Q: A lysine stands out on the helical face of this target, with acidic and aromatic side chains of a nanobody gathered around it. The target is a CsoR family copper-sensing repressor from Candidatus Hakubella thermalkaliphila.

Target sequence: MSCYLKGKDKILIRLKRMEGQVRGIQRMVQQGKYCIDILTQLSSVMAASQKLGLIVLENHIQGCVRDTVSHKRDNASVEELVKVIQEFVKS

Starting nanobody: QVQLQESGGGLVQAGGSLRLSCAASAASDDIVLTGWYRQAPGKERAAAAAANIFGGTIAADSVKGRFTISRDNAKNTVYLQMNSLKPEDTAVYYCAALDDGEEGYTYWGQGTQVTVSS

This is the structural model for those sequences.
């Protein structure tokens, strides 16, 4: 099981919230709301997505750190975590 | 429940500057964007500038280059630096905070008046 899946329910709840945000933006476009107001809502969705990515990463780190402590000397999991963090920060 | 309090509004001559502050009464893990909206007499309220929690910023074309939004996370406070003010910037300015809940819940402050005289 992938380490982050221990937090699956929390992740799915937040995805459902983002789906609702996107549907709200659809209604704003249909109603002809100002461009800046639509862009503001899109910025909110982008931030919500980034926040969720950090939650997934946090759950993965916590799960993999726990597994590494149990094995005492498995550095491969730590190196993988560092790479994942580096790639997420760059995105 | 988040409560927002604006400060820093007032009367200023054209070409002048003001700095608005918006302090949140409590931290909320659900807030992903904070911004400033304004409502001029006879007009609908519209976003002027906003910043998300990761530093992305958006500004209306009418204020780009003149208004700068910044954030102090330690104080739960968002600032709007308003430079080169024009009479058309006269409006009630509202702080707003958007959470990542369904439908994009928005918390609003009470508003602060900014008046720019010729």

How do they meet?

A: All structures and binding effects here are predictions, not experimental findings. That lysine is the target's Lys51, and the nanobody reaches the site with all three CDR loops and some framework. Numbering is sequential along each chain, not by an antibody scheme.

Q: The binder's Asp100, in CDR3, forms salt bridges with the target's Arg14 and Lys51. What happens to binding in the D100V mutant?

A: It likely stays put. Val100 rests against the target's Arg17, Met18 and Ala48, so nonpolar contact may offset the lost charge pairing.

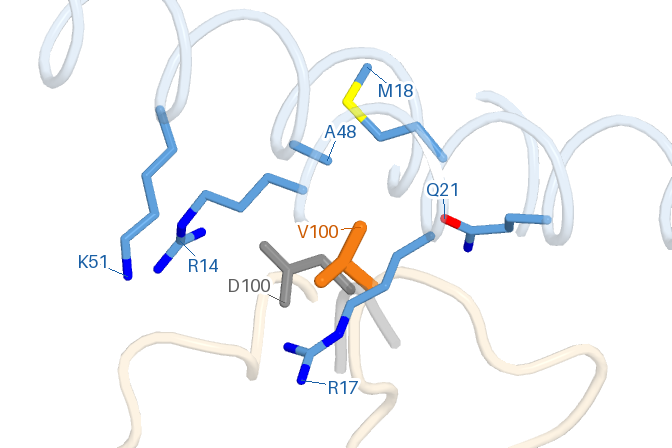
D100V near the target's Arg14, Met18 and Lys51, with the old side chain gray, the new one orange and target residues blue. Only one of the repeated predictions is pictured each time, with dashes for its possible hydrogen bonds; the discussion ignores those that don't recur across predictions.

Q: The binder's Ala59 in CDR2 grazes the target's Ile36, while Glu103 in CDR3 has no lasting contact. Does A59T+E103Y bind more firmly than the best design so far?

A: No, about as firmly, by prediction. Tyr103 reaches the target's Gly24 and Met28, and Thr59 still grazes Ile36. Gains and losses elsewhere may cancel.

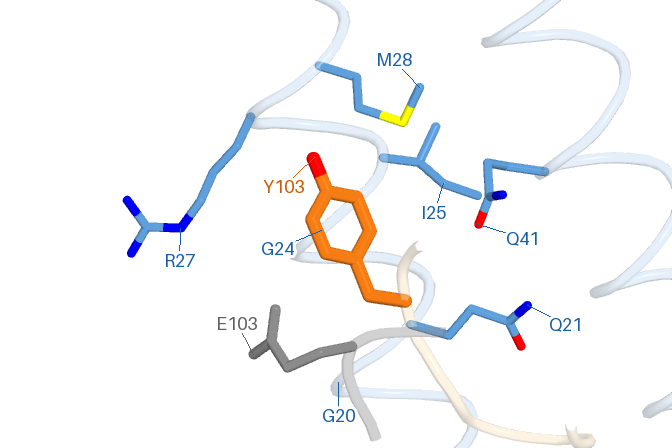
E103Y with the target's Gly24 and Met28.

Q: The binder's Phe54, in CDR2, lies against the target's Ala47, Gln50, Lys51 and Leu54. Does F54Y+D100N, which also replaces the salt-bridging aspartate, damage the interface?

A: No, binding likely holds. Tyr54 keeps the target's Ala47 and Gln50 and trades the others for Lys90, while Asn100 touches Ala48. Retaining an aromatic ring may be enough.

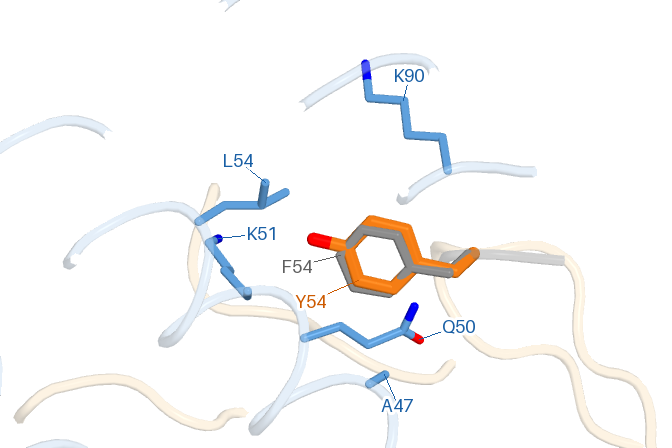
F54Y with the target's Ala47, Gln50 and Lys90.

Q: The binder's Asn52, in CDR2, hydrogen-bonds to the target's Ser43 and touches Ala47. Any binding penalty from N52Y+E103P, which also changes the free glutamate?

A: Yes, a large predicted penalty, with no reliable binding arrangement. Tyrosine may be too bulky there, or proline may distort CDR3.

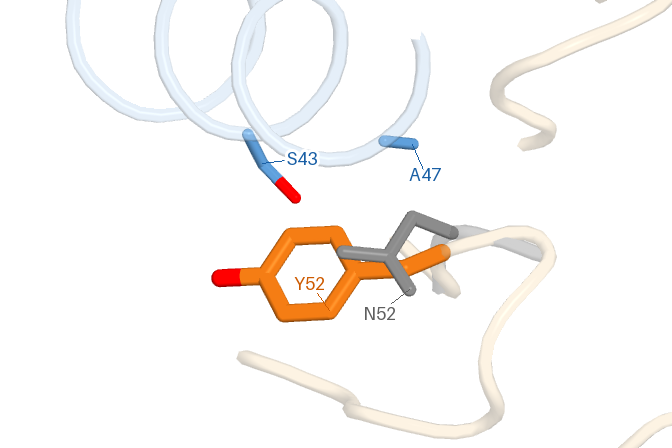
N52Y laid onto the earlier design's pose, beside the target's Ser43 and Ala47.

Q: The binder's Leu33, in CDR1, sits on the target's Thr40, Ser43 and Ser44. Does L33G+F54N, which also removes the ring from Ala47 and its neighbours, improve or spoil binding?

A: It is predicted to spoil it badly, leaving the placement uncertain. Losing two hydrophobic side chains probably hollows out the interface, though their shares are unknown.

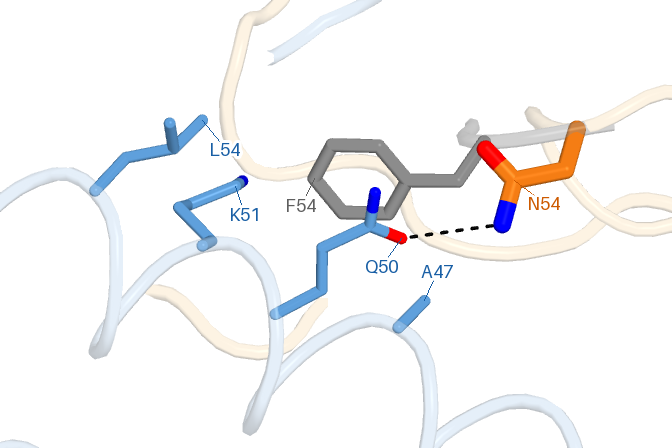
F54N with the target's Ala47, Gln50, Lys51 and Leu54.

Q: Is N52V+A59I, replacing the binder's partner for Ser43 and its alanine near Ile36, an upgrade?

A: No, a steep predicted downgrade, without a trustworthy pose. Valine's side chain cannot hydrogen-bond to the target's Ser43, but crowding by Ile59 could also matter.

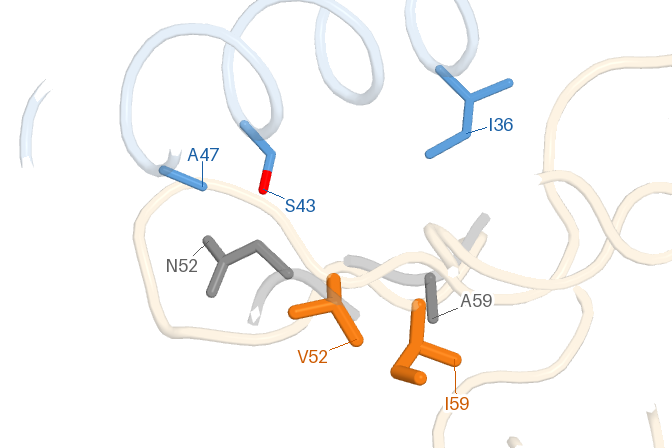
N52V+A59I laid onto the earlier design's pose, near the target's Ile36, Ser43 and Ala47.

Q: What happens to binding with F54T alone, at the ring covering the target's Ala47, Gln50, Lys51 and Leu54?

A: It likely goes down, and the pose becomes uncertain. Threonine is probably too short to span the surface a flat ring covers.

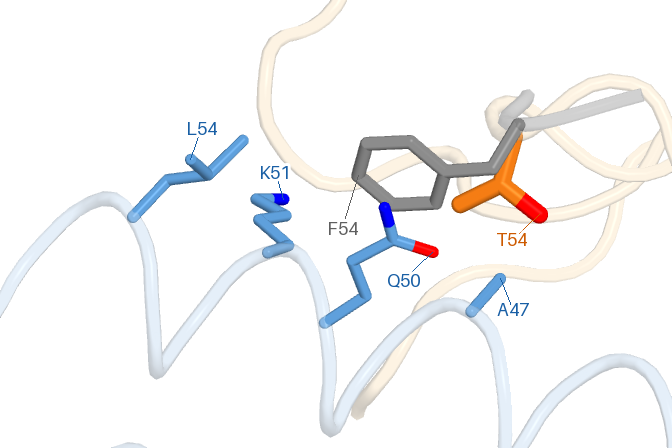
F54T with the target's Ala47, Gln50, Lys51 and Leu54.

Q: The binder's Val32, in CDR1, touches the target's Ser44, Ala47 and Ala48, and Asp100 pairs with Arg14 and Lys51. Does V32L+D100S bind more firmly?

A: No, it is expected to bind about as firmly. Leu32 shifts from the target's Ser44 to Lys51, and Ser100 only brushes its surroundings. Again, the salt bridges at 100 appear dispensable.

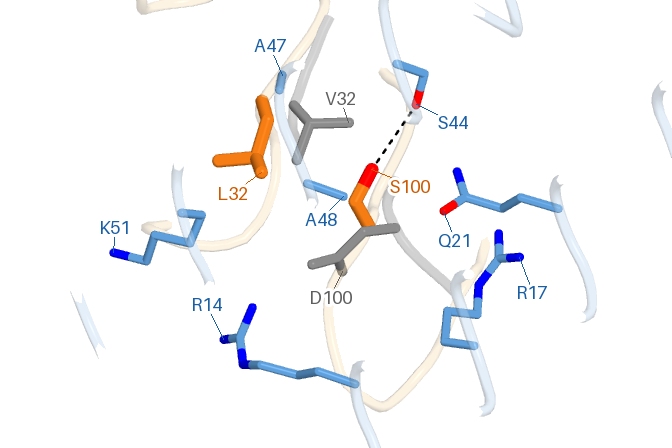
V32L+D100S with the target's Arg14, Ala47, Ala48 and Lys51.

Q: Does L33S+G104H damage the interface? The binder's Leu33 covers Thr40, Ser43 and Ser44, and its Gly104 in CDR3 skims the target's Gln21.

A: Yes, binding likely suffers greatly, and no dependable pose emerges. Serine may leave a gap, or histidine may not fit where glycine does.

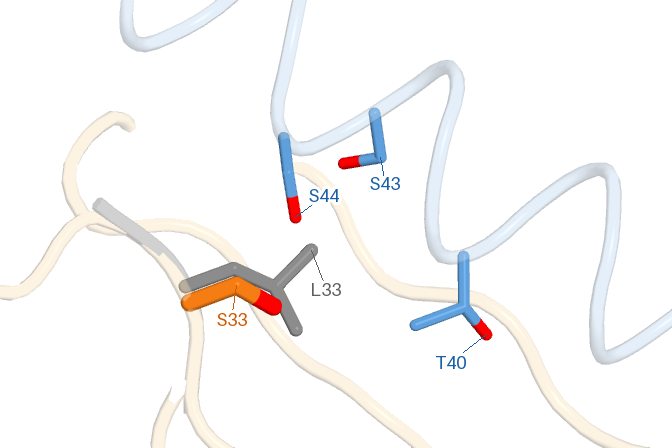
L33S with the target's Thr40, Ser43 and Ser44.

Q: Any penalty from F54L+G56P, changing the binder's ring beside Leu54 and a CDR2 glycine that grazes the target's Ser43?

A: Yes, a heavy one is predicted, and the placement is unclear. Leucine may be a poor stand-in for the ring, or proline may bend the loop.

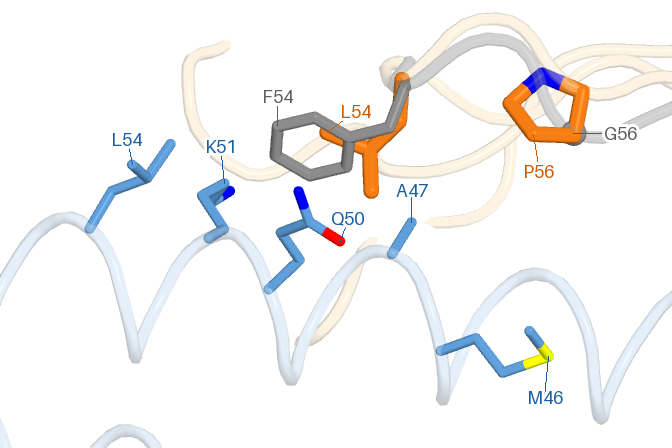
F54L+G56P with the target's Ala47, Gln50, Lys51 and Leu54.

Q: Does V32L by itself, at the binder's contact with Ser44, Ala47 and Ala48, improve or spoil binding?

A: It is predicted to do neither. Leu32 keeps both target alanines, while the binder's Asp100 loses its bridge to Lys51. Extra nonpolar bulk seems to buy nothing here.

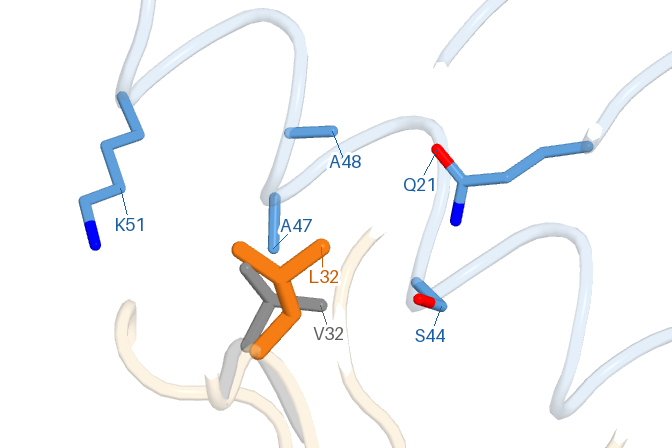
V32L with the target's Ser44, Ala47 and Ala48.

Q: The binder's Asp99, in CDR3, lightly touches the target's Gln21 and Ser44, and Asn52 bonds to Ser43. Is N52S+D99E an upgrade?

A: No, a major predicted downgrade, with no convincing pose. Serine may be too short to reproduce asparagine's hydrogen bond, though the pairing leaves the cause open.

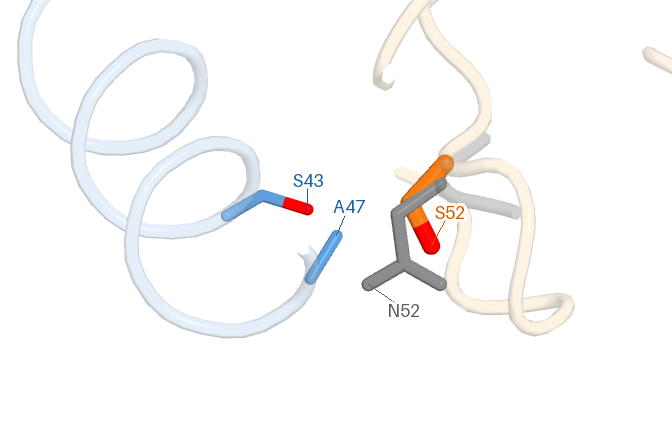
N52S with the target's Ser43 and Ala47.

Q: What happens to binding when L33M replaces the leucine on the target's Thr40, Ser43 and Ser44?

A: It likely goes down, and the pose is unreliable. Methionine is also hydrophobic, so shape probably matters here too.

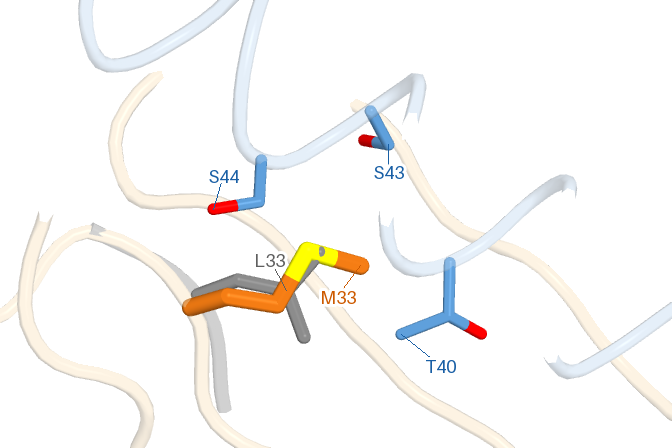
L33M with the target's Thr40, Ser43 and Ser44.

Q: The binder's Ile58, in CDR2, leans on the target's Ile36 and Leu39, and Asp99 skims Gln21 and Ser44. Does I58V+D99E bind more firmly?

A: Yes, more firmly in the prediction, and this mutant replaces the start as the best design so far. Val58 keeps both contacts and adds Thr40, while Glu99 has no persistent partner. The binder's Asn52 gains a hydrogen bond to the Ser43 backbone, and the CDR3 backbone bonds to the target's Gln21 and Gln41. The nanobody may settle differently, but neither substitution can take sole credit.

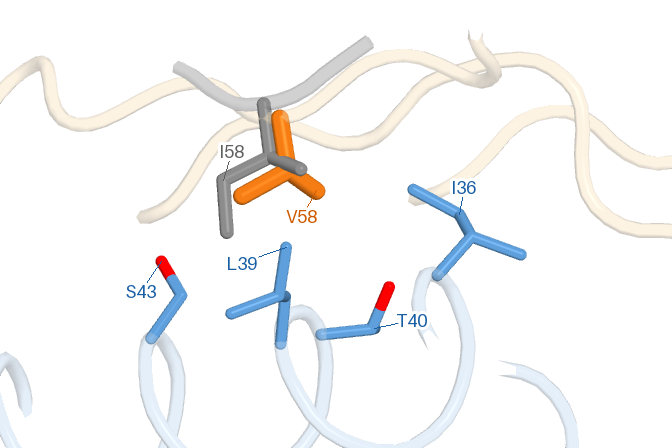
I58V with the target's Ile36, Leu39 and Thr40.

Q: On that design, does D100Y damage the interface by removing the salt bridges to the target's Arg14 and Lys51?

A: No, it likely benefits binding, and it is carried forward. Tyr100 lies against the target's Arg14, Arg17, Met18, Ala48 and Lys51. Its backbone hydrogen-bonds to Arg17, and its hydroxyl to the Ala48 backbone. A large ring with a polar tip probably fills space that valine, asparagine and serine cannot, although those mutants have the starting background.

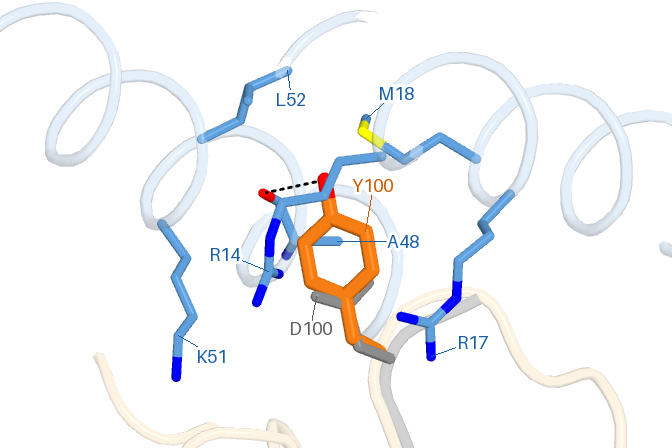
D100Y with the target's Arg14, Arg17, Met18, Ala48 and Lys51.

Q: Any penalty from adding L33I, where the binder's leucine still rests on Thr40, Ser43 and Ser44?

A: Yes, a severe predicted penalty, with no credible pose. Isoleucine branches closer to the backbone, which may fit poorly in the loop as it stands.

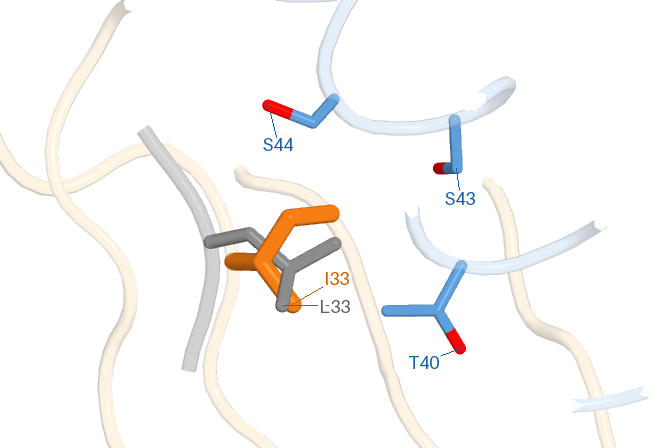
L33I with the target's Thr40, Ser43 and Ser44.

Q: The binder's Val32 now only grazes the target's Ser44 and Ala47. Does V32N+L33I, again replacing that leucine, improve or spoil binding?

A: It is predicted to improve it, and both substitutions are kept. Asn32 touches the target's Ala47 and hydrogen-bonds to Lys51, while Ile33 sits on Thr40 and Ser44. The binder's Asp29 gains salt bridges to Arg14 and Lys51, as Asp30 and Tyr100 let go of Arg14. Since L33I alone does poorly, Asn32 makes the difference, perhaps by repositioning CDR1. Its effect without Ile33 is unknown.

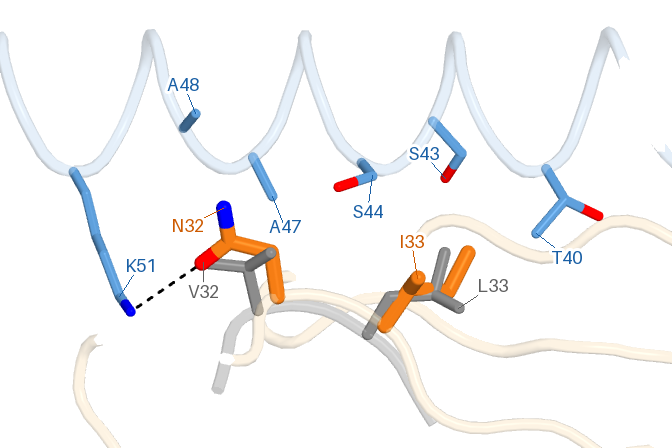
V32N+L33I with the target's Thr40, Ser44, Ala47 and Lys51.

Q: Which design is best overall?

A: The one carrying V32N+L33I+I58V+D99E+D100Y, which has a confidently modelled interface and is predicted to bind far better than the start.

Final nanobody: QVQLQESGGGLVQAGGSLRLSCAASAASDDINITGWYRQAPGKERAAAAAANIFGGTVAADSVKGRFTISRDNAKNTVYLQMNSLKPEDTAVYYCAALEYGEEGYTYWGQGTQVTVSS

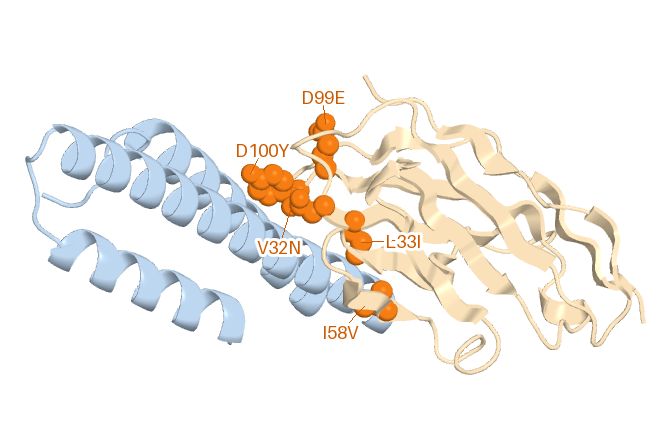
The final complex, with the target pale blue, the binder pale orange and side chains that differ from the start as orange spheres.

Q: What does this target want from a binder?

A: The predictions favor an aromatic ring at binder position 54, over the target's Ala47 and Gln50, and tyrosine at 100, against Arg17, Met18 and Ala48. They favor a branched nonpolar residue at 33 on Thr40 and Ser44, either leucine or isoleucine accompanied by Asn32, which bonds to Lys51. Valine at 58, accompanied by Glu99, suits Leu39 and Thr40. Asn52 looks worth keeping for Ser43, though its replacements all come with a second substitution.

Acidic residues meet the target's basic ones in the final model: the binder's Asp29 pairs with Arg14 and Lys51, Asp30 with Arg17, and Glu102 with Arg23 and Arg27. The predictions argue against non-aromatic residues at 54, against methionine or unaccompanied isoleucine at 33 and, less certainly, against tiny residues there or prolines at 56 and 103.